# Editing a nanobody against TusB

The nanobody covers a mixed surface of helix, loop and strand on TusB, a sulfurtransferase complex subunit from Halieaceae. Alanines and prolines make up much of this patch, with accessible backbone between them and an aspartate to one side. Every structure and every effect on binding described here is computed, not measured.

Target: MILHMLSASPRNAAFADCLRVAGDDDVLVLLGDAVYAAVPGSEGAQAIAARPLQVYVLASDAAAAGINDRLPPDCLLDMDGLVTLSETCPRQMAWY

Starting nanobody: EVQLVESGGGLVQAGGSLRLSCVASGITFSTWRNAWYRQPPGNERDWVATILSKETYYADSVKGRFTVSRDNAKNTLYLQMNSLEPEDTATYYCWDSGNQIWGQGTLVTVSS

Here is the predicted structure of the unmutated complex.
């Protein structure tokens, strides 16, 4: 189980690379410019839609991007939740 | 106790239609992502369709023939399958993102 911290926008090769490398038992956290991929109908939403992997959005970054109201609460993760998740995952990868 | 149960599978002739249902018990479906996958005999599991909030997404092989929908009041995810082809033969699985759980599957067999 790998924690993937993805901050690259959907137009960046790192976004596609992350989804290609991530296994179905891994966890994906969208931060920075990647948070826009959680918006229904967005450029990255199709790629995420095809994957059964656990996906969260960092709530502070979603709020900073002005999209918090467009996301259901069950996909949002606060910083304390991210710290807890990082402590329980044996390996972590950053994608920017 | 917490489970997803698929139903509606069976044997159908090519060109026919089936409607699959997936009922969640012990949990409420996520309002974000729910999906259908399928596993053809002897092959890996393939993505079929996803409902993400109110938007729907489809694999190219089923687009225009399959429709995913969700009724949160009935705690049920649906897959309407039209114009079925022999290559649609598979065990169909329901998936819920909120709880990261799979159903047990329902077998669809499409004969020529």
């Amino acid at each position: 189980m790998i924690l993937h911290m993805l901050s690259a926008s959907p137009r960046n090769a790192a976004f596609a690379d992350c989804l290609r490398v991530a296994g179905d038992d891994d966890v994906l956290v969208l931060l920075g410019d990647a948070v826009y991929a959680a918006v229904p109908g967005s450029e990255g939403a199709q790629a995420i839609a095809a994957r059964p992997l656990q996906v969260y959005v960092l709530a502070s970054d979603a709020a900073a991007a002005g999209i918090n109201d467009r996301l259901p609460p069950d996909c949002l993760l606060d910083m304390d939740g991210l710290v807890t998740l990082s402590e329980t995952c044996p390996r972590q990868m950053a994608w920017y | 106790e917490v489970q997803l149960v698929e139903s509606g599978g069976g044997l159908v002739q090519a060109g026919g239609s089936l409607r699959l249902s997936c009922v969640a018990s012990g949990i409420t479906f996520s309002t974000w992502r729910n999906a259908w996958y399928r596993q053809p005999p002897g092959n890996e599991r393939d993505w079929v369709a996803t409902i993400l909030s109110k938007e729907t997404y489809y694999a190219d092989s089923v687009k225009g023939r399959f429709t995913v929908s969700r009724d949160n009041a009935k705690n049920t995810l649906y897959l309407q399958m039209n114009s079925l082809e022999p290559e649609d033969t598979a065990t169909y699985y329901c998936w819920d993102s909120g709880n990261q759980i799979w159903g047990q599957g329902t077998l669809v067999t499409v004969s020529s």

Numbering runs sequentially along each chain, with no antibody scheme. At the start, the binder's CDR1 reaches across target A38, V55 and P72 to D74. CDR2 lies along target P40 and the helix containing A49, while CDR3 and the framework gather around target P52. Each round edits the template, the best design so far.

## Round 1: T50I + L52A

In CDR2, T50 rests against target A49 and hydrogen-bonds to its backbone, while L52 leans on target P40. With these edits, the binder's predicted hold loosens sharply. No reliable pose emerges. Isoleucine lacks threonine's hydroxyl and alanine lacks leucine's reach, so either loss could be responsible.

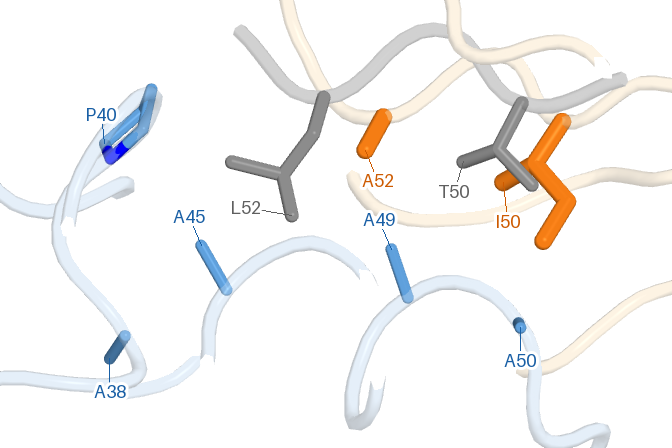
T50I + L52A, with old side chains in gray, new ones in orange, and target residues including P40 and A49 in blue. Only one of the repeated predictions is pictured each time, with dashes for its possible hydrogen bonds; only those that persist from model to model count as bonds in the text.

## Round 2: R33S + S97F + G98L

R33 in CDR1 lies against target I48 and hydrogen-bonds to the backbone of target R51 and L53. In CDR3, S97 and G98 just graze target Q54 and D74, respectively. As far as predicted binding goes, the combination is severely detrimental. The complex cannot be modelled with confidence. Serine is probably too short for arginine's bonds, and the bulkier CDR3 may crowd the surface.

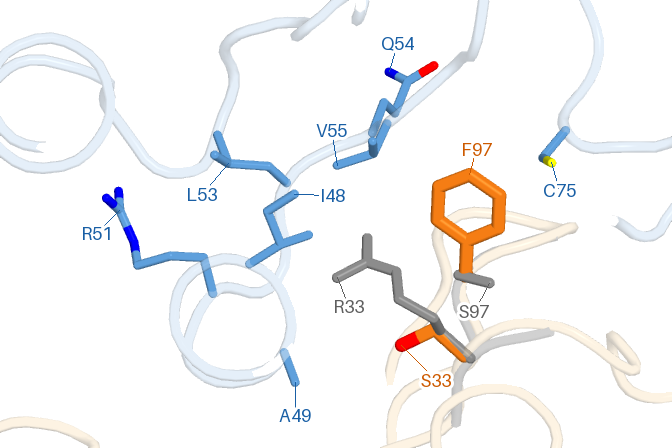
S97F and R33S near target I48, R51, L53 and Q54.

## Round 3: T31E + S53I

T31 in CDR1 brushes target P72 and D74, and S53 in CDR2 sits against target P40. Here the prediction is that binding is up, and the variant becomes the template.

I53 spans target P40 and P72, whose nonpolar rings suit a branched hydrocarbon. E31 also meets target P72 and bonds through its own backbone to target D74. Nearby, binder W32 gains a hydrogen bond to target A38's backbone, and binder R33 reaches target V55. Better coverage of the prolines is a plausible cause, though neither edit is tested alone.

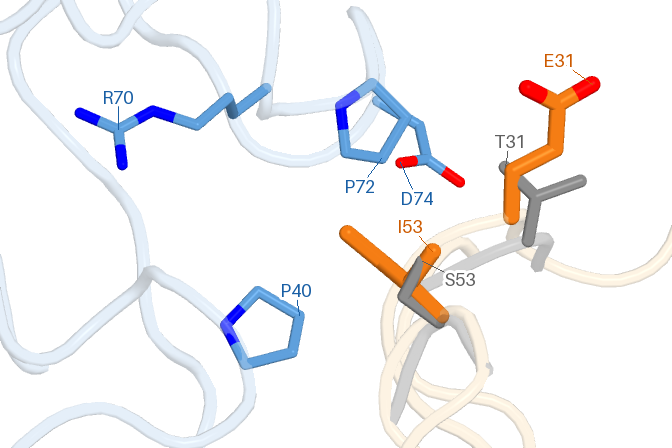
S53I and T31E beside target P40, P72 and D74.

## Round 4: E31D + T50V + W95Y

Binder E31 contacts target P72 and D74, binder T50 bonds to target A49, and W95 in CDR3 covers target P52. Introducing these edits is expected to lower binding greatly. There is no dependable pose to inspect. Each swap looks conservative, but aspartate is shorter, tyrosine offers less ring surface, and valine removes the same hydroxyl lost in round 1.

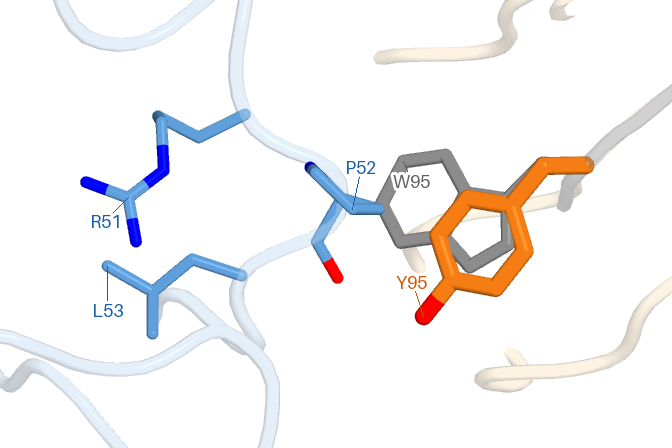
W95Y overlaid on the template's pose, with target R51, P52 and L53.

## Round 5: S30K + E31I + Q100L

In CDR1, S30 and the backbone of E31 both hydrogen-bond to target D74, while Q100 in CDR3 lies against target Q54. Relative to the template, the result is predicted to be a poorer binder.

I31 and L100 preserve the packing, but both bonds to target D74 disappear, and K30 scarcely reaches that aspartate despite its opposite charge. Binder W32 also loses its bond to target A38. The missing polar contacts may explain the decline.

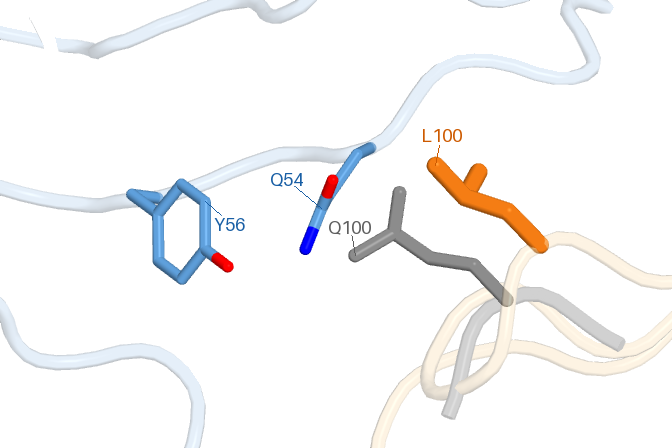
Q100L with target Q54 and Y56.

## Round 6: W32F + S97G

W32 in CDR1 sits among target A38, V55, P72 and C75, bonded to the A38 backbone. Binder S97 has no persistent contact. These edits tighten the modelled grip, and both are carried forward.

F32 keeps all those packing partners without the hydrogen bond, and G97 lightly touches target Q54. The smaller ring may fit this hydrophobic patch more comfortably, or glycine may relax CDR3. The contacts do not decide between them.

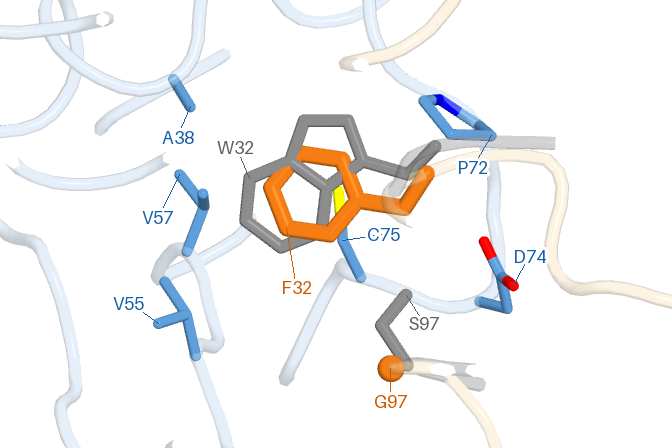
W32F + S97G with target A38, V55, P72 and C75.

## Round 7: S30Y + L52K + Y57R

Binder S30 bonds to target D74, and binder L52 touches target P40. Y57 in CDR2 lies along target A45, Q46 and A49 and bonds to target G41's backbone. With these edits, the computed hold weakens drastically. The pose is too uncertain to read, but placing positive charges against a largely nonpolar surface is a likely cost.

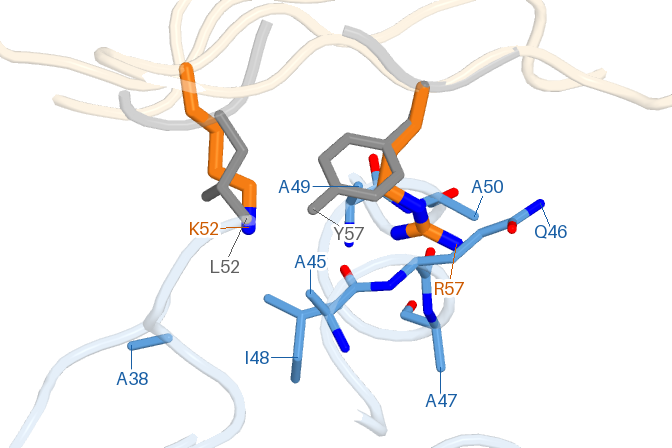
Y57R and L52K overlaid on the template's pose, near target A45, Q46 and A49.

## Round 8: S30Y + L52E

The edits again replace the binder's S30, bonded to target D74, and its L52, resting on target P40. For predicted binding, the pair is detrimental.

Neither new side chain finds a steady partner, and binder E31, F32 and I53 each lose some packing. Tyrosine seems too large to reproduce serine's short-range bond, and a carboxylate has little to gain from a proline ring.

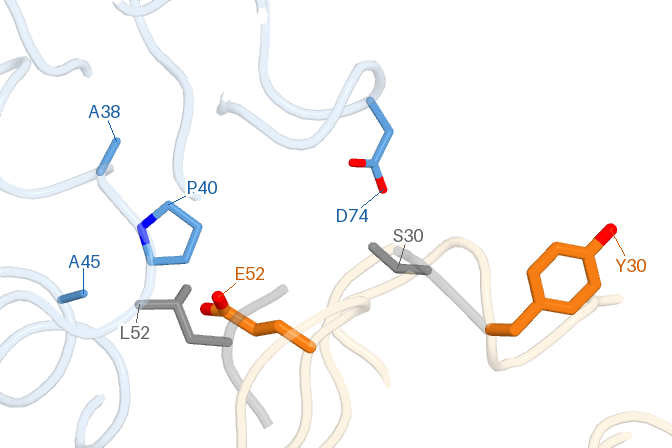
L52E and S30Y with target P40, A45 and D74.

## Round 9: F32W + G98D

Binder F32 occupies the patch formed by target A38, V55, P72 and C75, while binder G98 skims target Q54 and D74. The computed verdict is that binding is down.

The restored tryptophan now bonds to target V55's backbone but no longer packs against target A38. D98 makes a backbone bond to target Q54, yet brings its negative charge close to target D74, and binder S30 and Q100 lose their hydrogen bonds. Repulsion and the larger ring could both contribute.

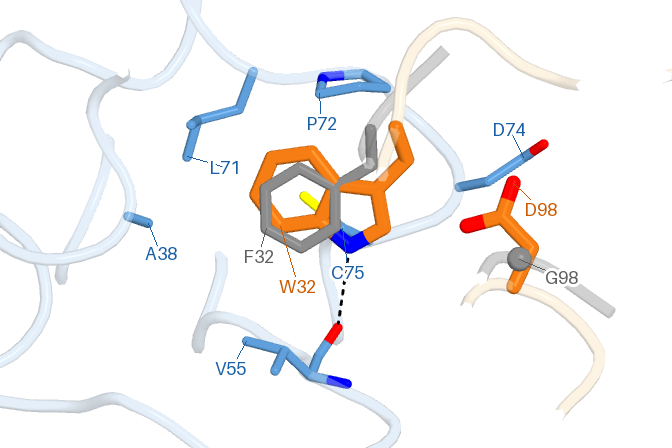
F32W + G98D near target A38, V55, P72 and D74.

## Round 10: F32I + R33T

Next to F32 in its hydrophobic patch, binder R33 bonds to the backbone of target I48, R51 and L53 and lies against target V55. Introducing the pair is predicted to leave binding about intact, and the template stays as it is.

I32 contacts target V55, D74 and C75, while T33 only grazes target L53. Binder L52 moves from target P40 to I48 and A49. That repacking may compensate, but the contacts do not really explain why losing arginine's bonds, and binder S30's too, costs so little.

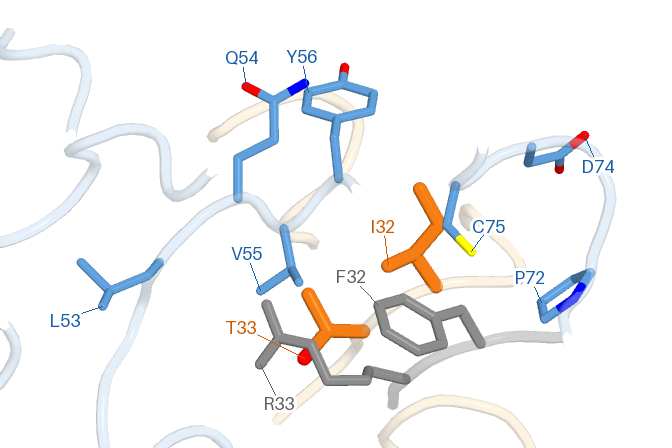
F32I + R33T with target L53, V55, D74 and C75.

## Round 11: F32V + E55T

Binder F32 spans the patch from target A38 to C75, and E55 in CDR2 rests on target P40. Against the template, this variant is predicted to be a far poorer binder.

T55 retains the proline contact, but V32 loses the patch and merely brushes target D74. Its neighbours in CDR1 shed contacts too. Valine is probably too small to fill the space.

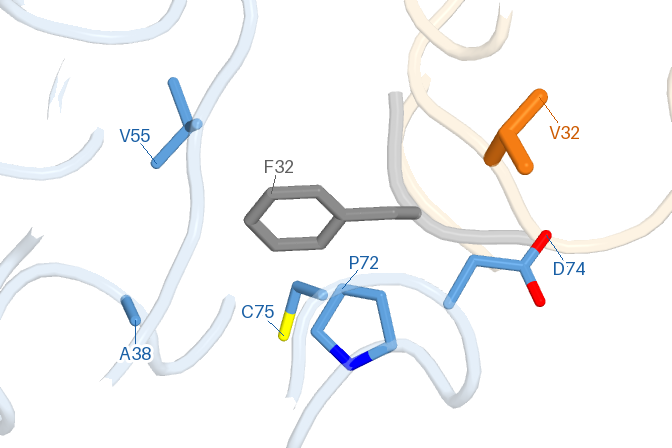
F32V with target A38, V55, P72 and C75.

## Round 12: K54D + E55T + T56P

Of these consecutive CDR2 residues, only E55 steadily touches the target, at P40. Altering them tightens the binder's predicted grip, and this becomes the template.

T55 still meets target P40, D54 and P56 make no lasting contact, and framework W47 gains packing against target Q46. So small a change in contacts hardly explains the gain, though proline and aspartate might favor the loop's bound shape. Since E55T is accommodated here, F32V looks the likelier cause of the previous round's drop.

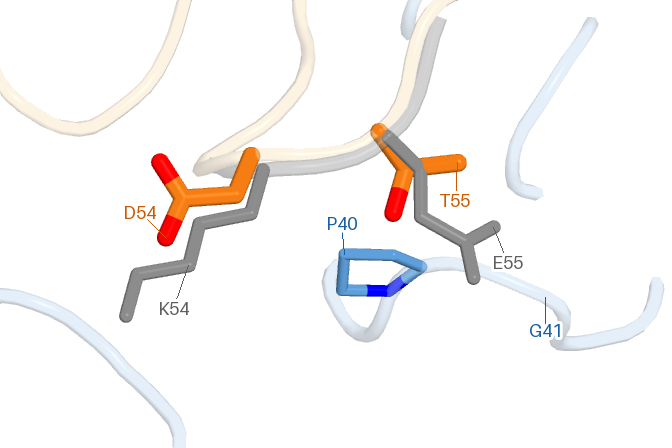
E55T and K54D beside target P40 and G41.

## Round 13: T50R + G97A

Binder T50 sits against target A49, bonded to its backbone, and binder G97 is in glancing contact with target Q54. With these edits, the predicted hold becomes much looser. No trustworthy pose results. Arginine may be too long for this close approach. Isoleucine, valine and arginine at binder position 50 have all accompanied a lost pose, which implicates the threonine, although other edits were always present.

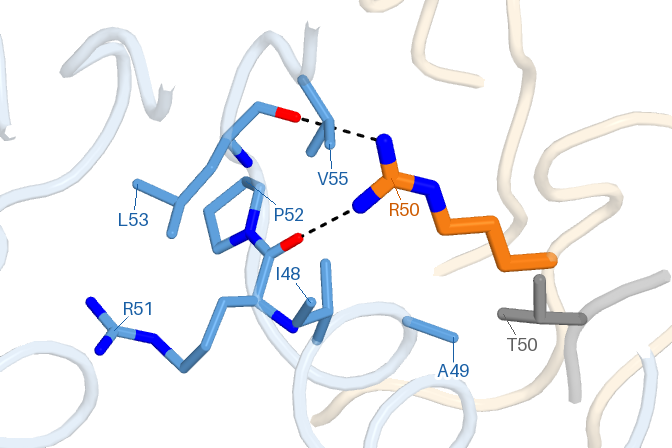
T50R with target I48, A49, R51 and L53.

## Round 14: I53R + Y57G + W95P

The binder's I53 bridges target P40 and P72, its Y57 lines the target helix, and its W95 covers target P52. In terms of modelled binding, this set is strongly detrimental.

R53 keeps both prolines and adds a bond to target R70's backbone. However, G57 hardly reaches the helix, P95 loses contact, and the pose shifts, costing binder R33 some of its bonds. Removing the aromatic rings probably outweighs anything the new arginine adds.

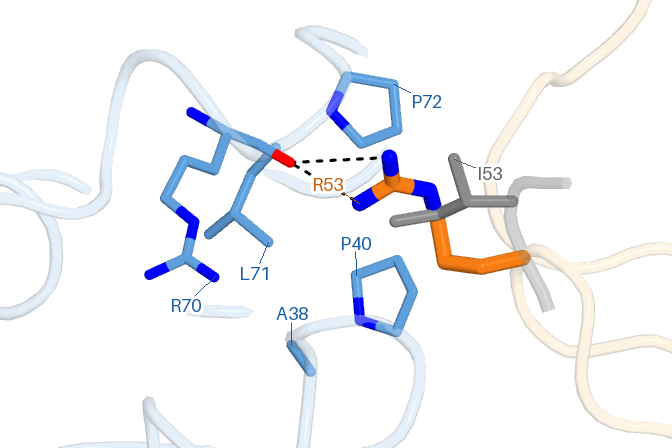
I53R near target P40, R70 and P72.

## Round 15: E31H + R33L + L52I

The binder's E31 meets target P72 and D74, its R33 bonds to target backbone, and its L52 touches target P40 and A45. The prediction for this set is that binding is down.

H31 keeps glutamate's contacts, and I52 settles on target A45 and A49. L33 cannot make arginine's side-chain bonds, and framework Y37 loses its bond to target A50. New CDR3 contacts apparently fail to compensate. Given round 10, the cost of replacing R33 seems to depend on the substitute and the accompanying edits.

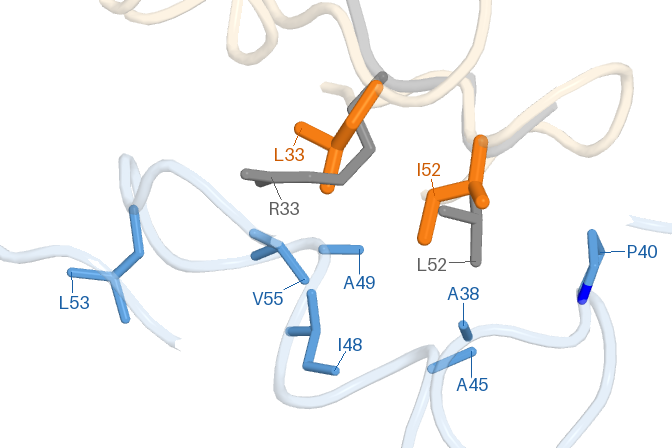
L52I and R33L with target P40, A45, I48, A49 and V55.

## Round 16: E31M + F32E + G98A

Binder E31 and F32 share target P72, with F32 extending over the rest of the hydrophobic patch, while binder G98 grazes target Q54. Introducing these edits is predicted to lower binding steeply.

M31 has no stable contact, E32 retains only target P72, and A98 skims target D74. A charged glutamate is costly to bury, which probably accounts for the vacated patch.

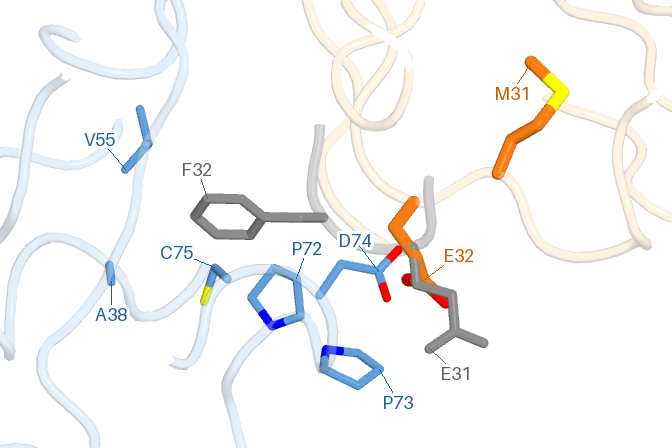
F32E and E31M near target A38, V55, P72 and D74.

## Round 17: S30R + I53W + G98L

The binder's S30 bonds to target D74, its I53 lies across target P40 and P72, and its G98 is just within reach of target Q54. Compared with the template, the variant is predicted to be a much poorer binder.

The new contacts look attractive: R30 forms a salt bridge with target D74, L98 makes a backbone bond to target Q54, and W53 spreads over target A38, V55, V57, L71, P72 and C75. But binder F32 loses target A38 and P72, and binder E31 loses its backbone bond. The tryptophan appears to compete for a site that is already filled.

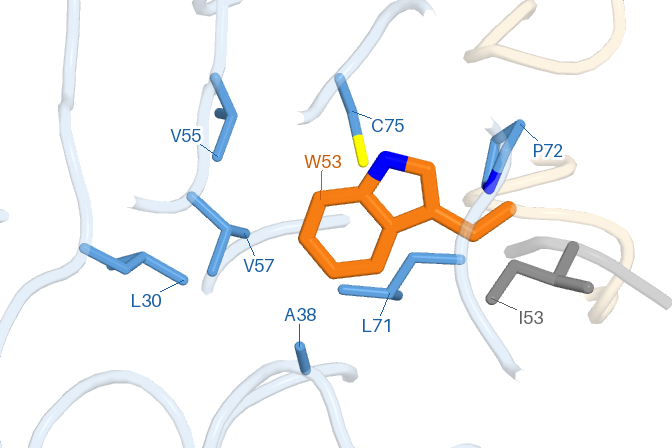
I53W among target A38, V55, L71, P72 and C75.

## The resulting design

The best design is the template from round 12, which carries T31E + W32F + S53I + K54D + E55T + T56P + S97G. It is predicted to bind far better than the starting nanobody, with a confidently modelled interface.

Final nanobody: EVQLVESGGGLVQAGGSLRLSCVASGITFSEFRNAWYRQPPGNERDWVATILIDTPYYADSVKGRFTVSRDNAKNTLYLQMNSLEPEDTATYYCWDGGNQIWGQGTLVTVSS

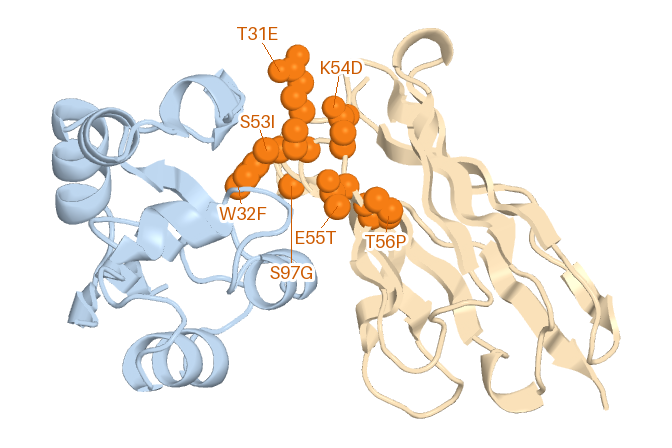
The whole final complex, with TusB in pale blue, the binder in pale orange, and side chains that differ from the start as orange spheres.

## What TusB wants from a binder

The predictions favor a well-sized hydrophobic side chain at binder position 32, against target A38, V55, P72 and C75. Phenylalanine features in the best design, and isoleucine is tolerated alongside R33T. Designs with tryptophan do less well, and those with valine or glutamate do far worse. Beside it, medium-sized nonpolar residues, binder L52 and I53, suit the surface around target P40 and P72.

They also favor hydrogen bonds to target backbone, from the binder's compact T50, its aromatic Y37, W47 and Y57, and its long R33, though that arginine is not indispensable. Binder W95 and W102 supply broad rings against target P52. The small polar S30 and the E31 backbone engage target D74, and binder Q100 pairs with target Q54. The best design also has D54, T55 and P56 in CDR2 and glycines at 97 and 98 in CDR3, perhaps useful for loop shape.

The predictions argue against putting charge on the nonpolar patches, stripping the aromatic rings, enlarging binder position 98, or making position 53 bulky enough to compete with F32. Because the edits always come in groups, each of these single-position preferences remains an inference.